# Case study: fitting a minibinder to a DSBA-like thioredoxin domain-containing protein

The target is a DSBA-like thioredoxin domain-containing protein from Bacteroidota.

Target sequence: MKLIYVYDALCGWCYGFSPVITEFHQNHEEELDFEVLSGGMITGSRIGPIGEVAGYISKAYKDVERATGVTFGQSFLEDILEEGSAVFTSIPPAIALTVFKQHQPGQAVAFAARLQKAIYYDGIEPVDYEAYGELAAEFGLEPSSFVAEMKQNENLQRAREEFRRASGFGVTGFPTVLLQHNGQTTVLARGYMPLPRLEAAYQQAME

Starting binder, the first parent sequence: KSIGSLLFMVAIFQQSFSNGPNPELPDDFKELIIEKFGDDKKYAEIVEKVLEILEEIKETLDVELVEELIKYLEEQEQ

The two are predicted to dock like this:
Amino acid sequence: MKLIYVYDALCGWCYGFSPVITEFHQNHEEELDFEVLSGGMITGSRIGPIGEVAGYISKAYKDVERATGVTFGQSFLEDILEEGSAVFTSIPPAIALTVFKQHQPGQAVAFAARLQKAIYYDGIEPVDYEAYGELAAEFGLEPSSFVAEMKQNENLQRAREEFRRASGFGVTGFPTVLLQHNGQTTVLARGYMPLPRLEAAYQQAME
Amino acid sequence: KSIGSLLFMVAIFQQSFSNGPNPELPDDFKELIIEKFGDDKKYAEIVEKVLEILEEIKETLDVELVEELIKYLEEQEQ
């Protein structure tokens, strides 16, 4: 059985979902193969400086905190959101994920959570390739080699293939959790949900 | 000001509306569009259509209408 977690590193509700999917992974990793896919939320002509939407995000992040219990870090709120010039693009963190998965596929859920914390708590700029190398170093990978892999064209193409795979499942929002069992794909989650609801959805799909 | 900027705004709206546990009315999002594009006669027809679709989303809470909004804006980039 395979569980596919489709997320985007720039999705605030996915940041709030990180504790939920992390615990679900811990509960079920012995019977489920977990795969994490980047969905490509902010690509192409959507790419822009966060300042264009800062007034909206300054209110919306509080809804995520209230519903999920996660904290958006002061460095993000001041150095990224208030400052406003950081370019929001899903491409570099999607490349970071697919490079990381080639080294440690069993840690993909943990690395996706770390990418989101880096953006929404630590306040890294999404285009700062060196920052992703430092995150990989926390998992025992060599940072300059990781960044060099991120700059290879084939890894950009692997990230774009993940966006295509997510679209091919009919995924239009994040987070999305899919269960593949006996040649069938079941949607366990569309958007944020707390762990008890995700566990109930999984048990229902298994009966 | 560009269609890309509208697409960025819509992608952020989609995150809040479609991805959260309770779809909510995006009054602040309509205000942001009016603030950024309201005086620009070049975009007046597009902005009016965007606001019309957002009102339909409010009335129906149909998350698939967000996809139609994105497709409309992508067509306007042509």

Everything below, structures and verdicts alike, is a model's computed view of the interface and not a laboratory measurement, so whether any of these designs really binds is unknown.

## Trial 1: p.Glu77Asp

The first swap was p.Glu77Asp, next to the last residue of the binder's final helix. The glutamate hydrogen-bonded to the target's Ser45. Predicted binding was essentially unchanged, and the parent sequence stayed as it was. Aspartate made the same hydrogen bond to Ser45. Both side chains carry the same acid group, which probably explains why the shorter one served equally well.

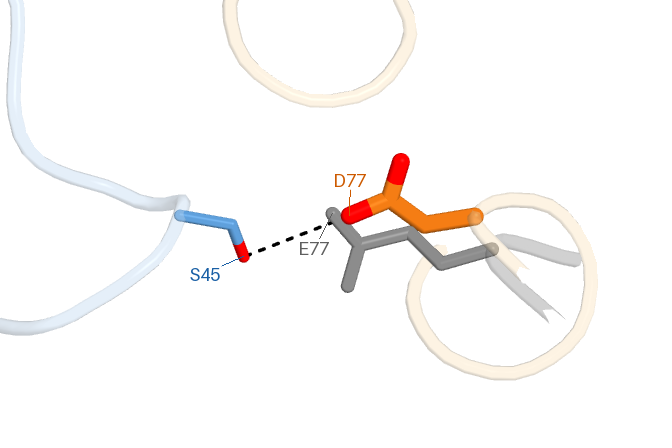
Close-up of p.Glu77Asp beside the target's Ser45, with the old side chain in gray, the new one in orange and the target residue in blue. Only one of the repeated predictions is pictured each time, with dashes for its possible hydrogen bonds; only those that persist from model to model count as bonds in the text.

## Trial 2: p.Lys36Arg

Position 36 lies in the binder's second helix, where the parent's lysine rested against the target's Glu52. The swap was p.Lys36Arg. The predicted effect was neutral, and the parent sequence was kept. Arginine formed a salt bridge with Glu52, while the binder's Pro21 lost its contact with the target's Tyr192. Both side chains are long and positively charged, so the acidic neighbor was probably already well matched.

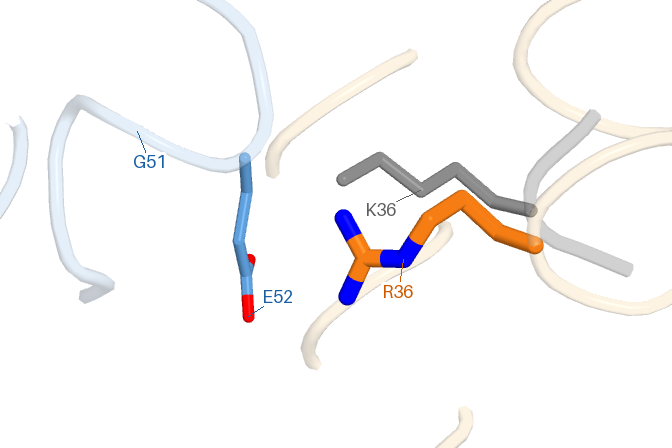
Close-up of p.Lys36Arg near the target's Gly51 and Glu52.

## Trial 3: p.Phe8Trp

Phe8, in the first helix, was in contact with a broad patch of the target: Ile42, Arg46, Gly48, Pro49, Ile50, Glu52, Val53 and Phe88. The swap was p.Phe8Trp, exchanging one aromatic side chain for a larger one. It was a poorer predicted binder, and the parent sequence was retained. Tryptophan still met most of the patch but no longer touched Arg46 or Glu52, and Ser16 and Asn19 of the binder each lost a contact as well. The likely reason is size: the bulkier ring system seems not to fit this site as neatly.

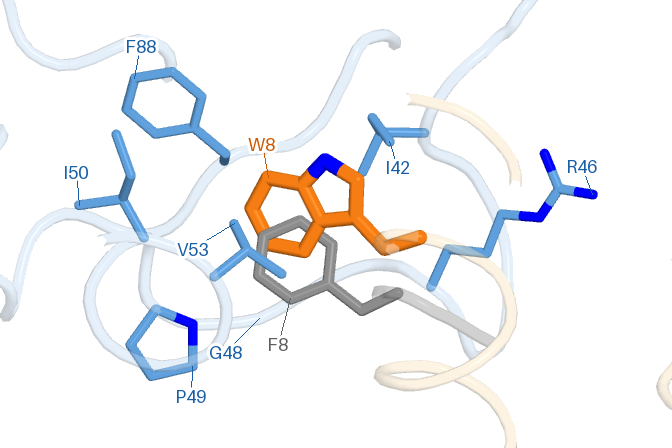
Close-up of p.Phe8Trp against the target's Ile42, Arg46, Gly48, Pro49, Ile50, Val53 and Phe88.

## Trial 4: p.Glu67Phe

Glu67, in the final helix, lay against the target's Thr172. The swap, p.Glu67Phe, replaced a charged side chain with a large hydrophobic one. No meaningful change in binding was predicted, and the parent sequence carried on. Phenylalanine settled against the same threonine and reached no other target residue. With a single small partner in range, the added hydrophobic surface probably had little to cover.

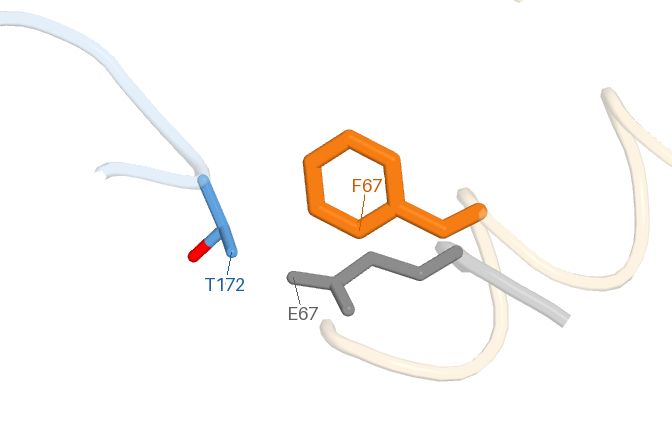
Close-up of p.Glu67Phe beside the target's Thr172.

## Trial 5: p.Lys36Gln

This trial returned to position 36, where the parent's lysine leaned on the target's Glu52. The swap was p.Lys36Gln, which removed the positive charge. The design was predicted to bind about as well as before, so the parent sequence did not change. Glutamine's side chain hydrogen-bonded to the backbone of Glu52. Since lysine, arginine and glutamine came out alike, a positive charge here appears to be optional.

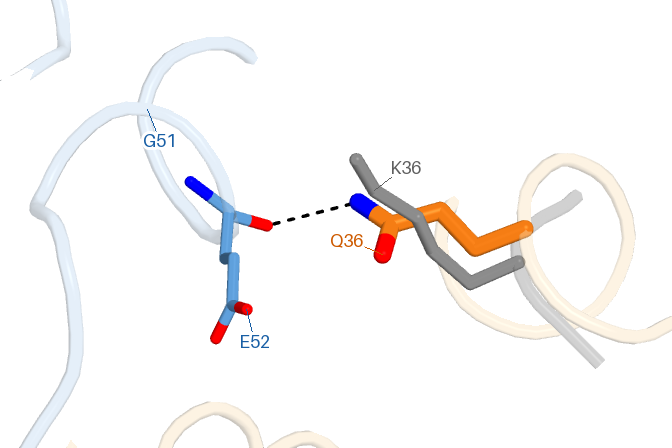
Close-up of p.Lys36Gln near the target's Gly51 and Glu52.

## Trial 6: p.Ile70Leu

Ile70, in the final helix, made only marginal contact with the target's Arg46. The swap was p.Ile70Leu, a rearrangement of the same hydrophobic bulk. The computed verdict was level, and the parent sequence remained in place. Leucine did lie more fully against Arg46. An uncharged side chain has little to offer an arginine beyond surface contact, which may be why the closer approach brought no predicted gain.

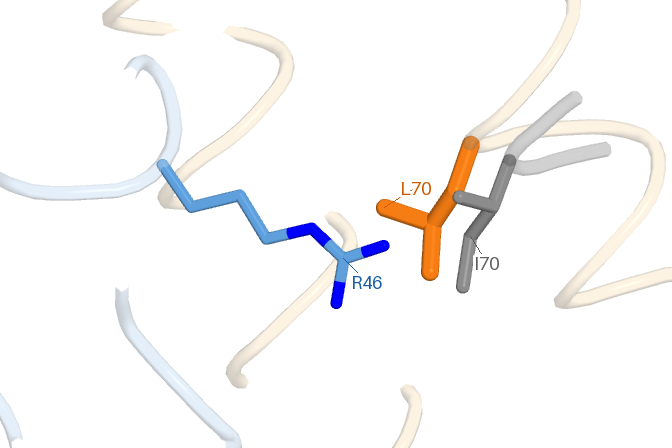
Close-up of p.Ile70Leu beside the target's Arg46.

## Trial 7: p.Glu74Lys

One stretch further along the same helix, Glu74 formed a salt bridge with the target's Arg46. The swap was p.Glu74Lys, a full reversal of charge. Predicted binding barely moved, and the parent sequence was kept. Lysine stood near Arg46 with the same sign of charge, normally an unfavorable pairing. The original salt bridge therefore seems to have contributed little, though the contacts alone do not say why.

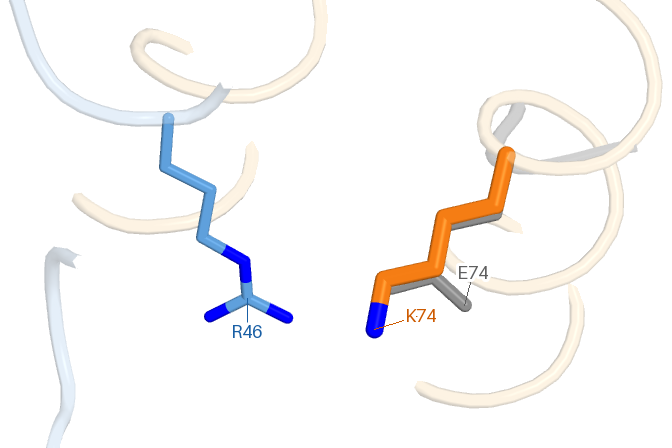
Close-up of p.Glu74Lys beside the target's Arg46.

## Trial 8: p.Ile12Met

Ile12, in the first helix, was packed among the target's Val53, Tyr56 and Ile57. The swap was p.Ile12Met, hydrophobic for hydrophobic but longer and more flexible. It made no real difference to predicted binding, and the parent sequence held. Methionine kept Val53, left Tyr56 and Ile57, and reached Ile42 instead. One greasy contact probably compensated for another.

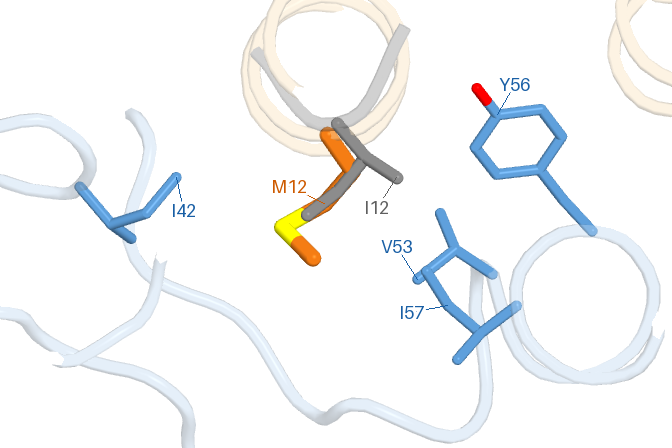
Close-up of p.Ile12Met among the target's Ile42, Val53, Tyr56 and Ile57.

## Trial 9: p.Gln14Arg

Gln14, also in the first helix, used its side chain to hydrogen-bond to the backbone of the target's Thr172. The swap was p.Gln14Arg. The outcome was a predicted tie, and the parent sequence went forward unaltered. Arginine preserved the hydrogen bond to the Thr172 backbone but brought its positive charge close to the target's Arg46, and Pro21 lost its contact with Tyr192. The retained hydrogen bond may have offset the unfavorable charge.

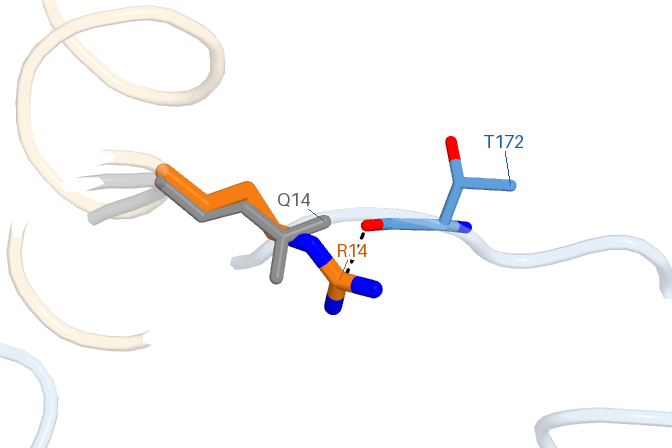
Close-up of p.Gln14Arg beside the target's Thr172.

## Trial 10: p.Phe8Ile

Position 8 came up again, with the parent's phenylalanine still spread across the patch from Ile42 to Phe88. The swap was p.Phe8Ile, which kept the hydrophobic character but gave up the aromatic ring and some size. It was predicted to weaken binding by a large margin, and the parent sequence stayed. The model could not place the new design on the target with any confidence, so there are no new contacts to read. Together with the tryptophan result, this suggests a site suited to phenylalanine's particular size and shape.

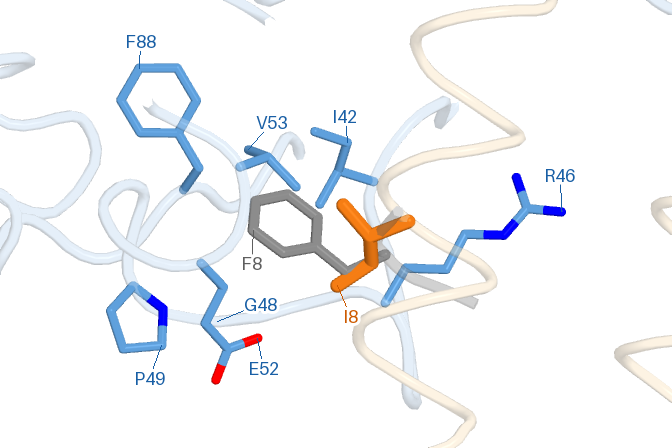
Close-up of p.Phe8Ile near the target's Ile42, Arg46, Gly48, Pro49, Glu52, Val53 and Phe88.

## Trial 11: p.Met9Lys

Met9, the next residue along the first helix, lay against the target's Val53. The swap was p.Met9Lys, putting a charged side chain where a hydrophobic one had been. The predicted effect was strongly negative, and the parent sequence was retained. Once more the model gave no trustworthy placement, leaving no contacts to compare. A likely cause is that lysine's charge is poorly suited to a spot facing valine.

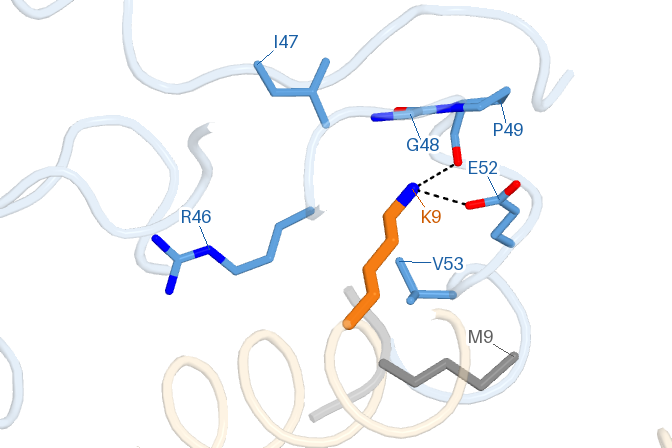
Close-up of p.Met9Lys near the target's Arg46, Ile47, Gly48, Pro49, Glu52 and Val53.

## Trial 12: p.Asp28Gln

Asp28, in the second helix, touched the target's Tyr56 and Lys59 and formed a salt bridge with that lysine. The swap was p.Asp28Gln, which took away the negative charge. It was predicted to strengthen binding by a large margin, and the design with Gln28 became the parent sequence. Glutamine itself only grazed Tyr56, and the salt bridge was gone. Elsewhere, Asn19 gained a side-chain hydrogen bond to the backbone of Tyr192 and a contact with Gly191, while Phe8, Ile12 and Asn19 each gave up a contact. These changes do not readily explain so large a predicted gain.

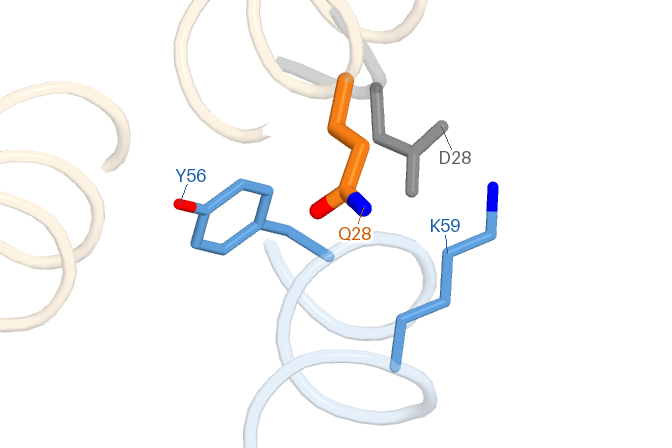
Close-up of p.Asp28Gln near the target's Tyr56 and Lys59.

## Trial 13: p.Ser16Asp

In the new parent sequence, Ser16 of the first helix rested against the target's Tyr56. The swap was p.Ser16Asp, a small polar side chain for a charged one. This was a better predicted binder, and Asp16 was carried forward into the parent sequence. Aspartate hydrogen-bonded to both Trp13 and Tyr56 while still lying against the tyrosine. Its acid group probably suits these two aromatic residues, each of which also has a polar hydrogen-bonding group.

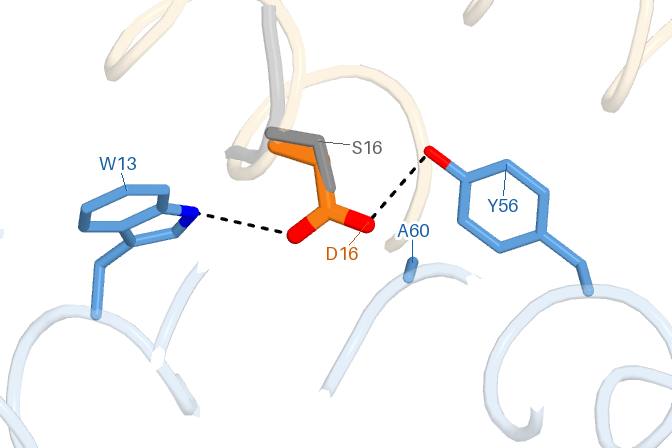
Close-up of p.Ser16Asp near the target's Trp13, Tyr56 and Ala60.

## Trial 14: p.Glu67Asn

In this parent sequence, Glu67 hydrogen-bonded to the target's Thr172. The swap was p.Glu67Asn, a shorter side chain without charge. Predicted binding held steady, and the parent sequence was not replaced. Asparagine made no lasting contact with the target, and the binder's Ala11 drew away from Arg46. As phenylalanine had also made no difference here, position 67 probably adds little to the interface.

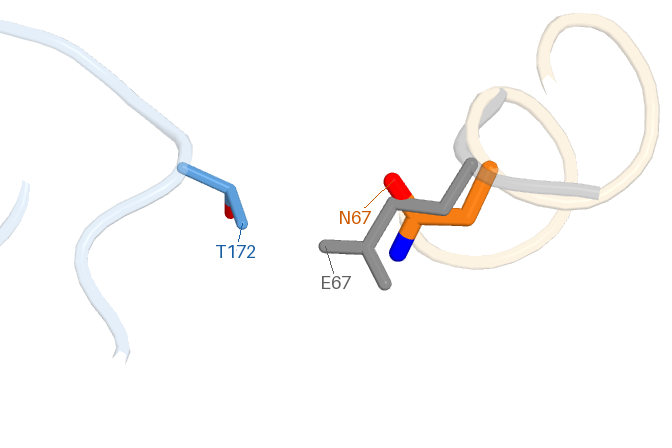
Close-up of p.Glu67Asn beside the target's Thr172.

## Trial 15: p.Gln14Tyr

By now Gln14 had lost its earlier hydrogen bond and merely brushed the target's Thr172. The swap was p.Gln14Tyr, introducing an aromatic ring with a hydroxyl group. The predicted effect was positive, and Tyr14 joined the parent sequence. Tyrosine hydrogen-bonded to Thr172 and lay against both it and Gly173. The neighboring Gln15 also gained a side-chain hydrogen bond to the Thr172 backbone and a contact with Phe174. Tyrosine's mix of broad surface and polar group is a plausible reason for the gain.

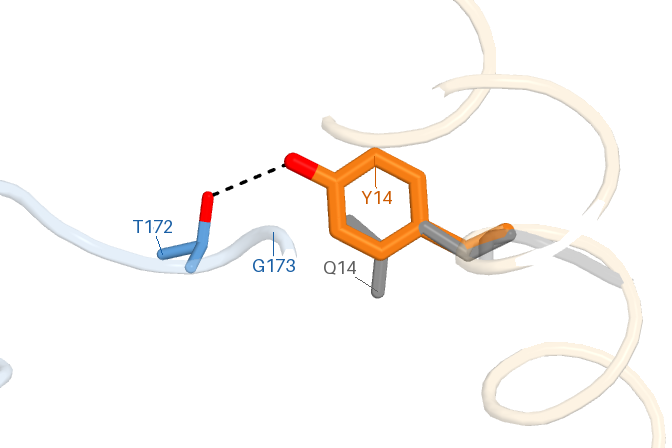
Close-up of p.Gln14Tyr beside the target's Thr172 and Gly173.

## Trial 16: p.Ser5Thr

Ser5, near the start of the first helix, hydrogen-bonded to the target's Glu52. The swap was p.Ser5Thr, which kept the hydroxyl and added a methyl group. The two versions were predicted to bind about equally, and the parent sequence was left alone. Threonine touched Glu52 but no longer hydrogen-bonded to it. The extra surface contact may have made up for the lost bond.

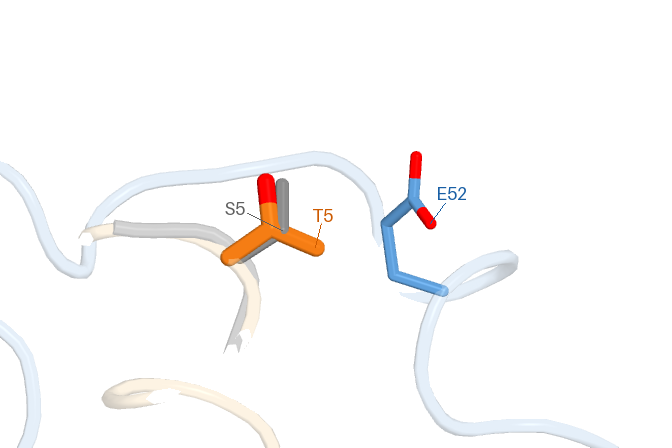
Close-up of p.Ser5Thr beside the target's Glu52.

## Trial 17: p.Asp16Glu

The parent's Asp16 hydrogen-bonded to Trp13 and Tyr56. The swap was p.Asp16Glu, the same charge on a longer side chain. It was predicted to weaken binding, and the parent sequence kept its aspartate. Glutamate preserved both hydrogen bonds, yet Met9 and Ile12 lost their contacts with Val53, and Phe8 lost Phe88. The added length may have cost the first helix some of its hydrophobic fit.

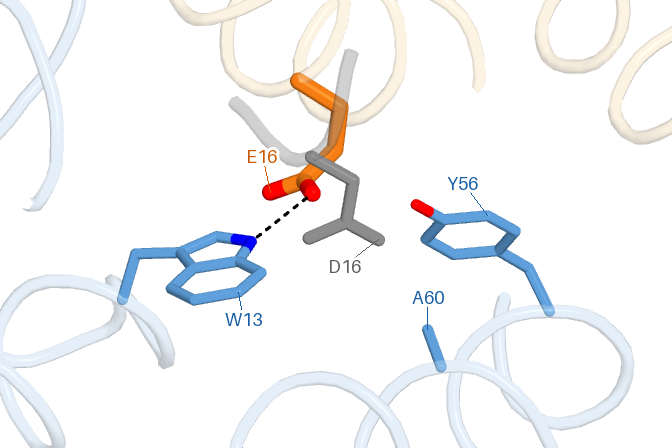
Close-up of p.Asp16Glu near the target's Trp13, Tyr56 and Ala60.

## Trial 18: p.Gly4Ala

Gly4, at the beginning of the first helix, skimmed the target's Ser45 and Arg46. The swap was p.Gly4Ala, adding a single methyl group. The result was a poorer predicted binder, and the parent sequence stood. Alanine pressed against Ser45, and Phe8 gained contacts with Pro49 and Ile50. Against that, Ala11 lost Arg46, Tyr14 lost Gly173 and Gln15 lost Cys11. Even a methyl group may be too much bulk at this point.

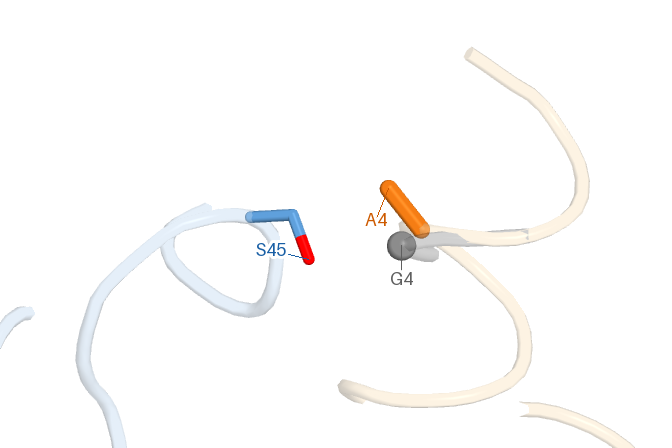
Close-up of p.Gly4Ala beside the target's Ser45.

## The final design

The best design overall was the parent sequence left after the last trial, carrying p.Asp28Gln, p.Ser16Asp and p.Gln14Tyr. It was predicted to bind far better than the starting binder, with a confidently modelled interface.

Final binder: KSIGSLLFMVAIFYQDFSNGPNPELPDQFKELIIEKFGDDKKYAEIVEKVLEILEEIKETLDVELVEELIKYLEEQEQ

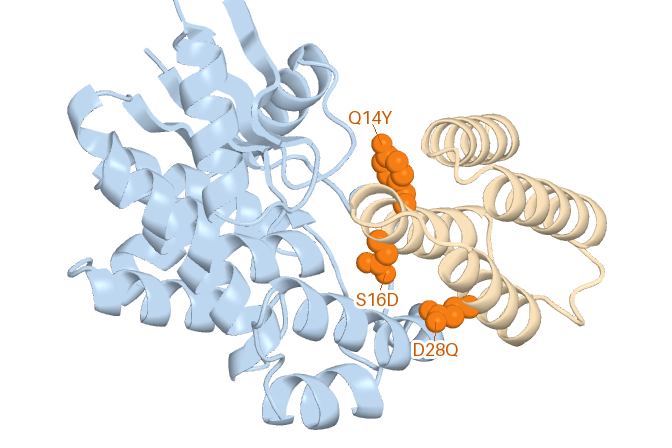
The whole final complex, with the target in pale blue, the binder in pale orange and the side chains that differ from the start shown as orange spheres.

## What this target wants from a binder

The predictions favor a first helix that carries most of the interface. At its center, position 8 wants phenylalanine, which lies against a patch including the target's Ile42, Val53 and Phe88. Larger tryptophan was predicted to be worse and smaller isoleucine much worse. Position 9, facing Val53, appears to need an uncharged, hydrophobic side chain such as methionine, though lysine was the only alternative tried. Position 12 accepted either isoleucine or methionine.

Further along that helix, polar groups matter more. Position 16 favored aspartate, which can hydrogen-bond to the target's Trp13 and Tyr56; serine was predicted to be weaker, and so was the longer glutamate. Position 14 favored tyrosine against Thr172 and Gly173, whereas arginine had done no better than glutamine in an earlier parent sequence. Position 4 is best left as glycine, since even alanine carried a predicted cost.

On the second helix, position 28 favored neutral glutamine over aspartate, despite the lost salt bridge with Lys59. That was a large predicted gain, but its cause remains unclear, so it should not be stretched into a rule against acids near this lysine.

Several positions at the edge were forgiving. Position 5 took serine or threonine; position 36 took lysine, arginine or glutamine; position 67 took glutamate, phenylalanine or asparagine. Positions 70, 74 and 77 also tolerated the one change tried at each, including a charge reversal at 74 beside Arg46. A new salt bridge or hydrogen bond at such places did not by itself improve the prediction.

The main things to avoid, then, are charge at position 9, a poor fit at position 8, and extra bulk at positions 4 and 16. For this target, the predictions reward a close hydrophobic fit along the first helix, backed by well-placed polar groups near Trp13, Tyr56 and Thr172.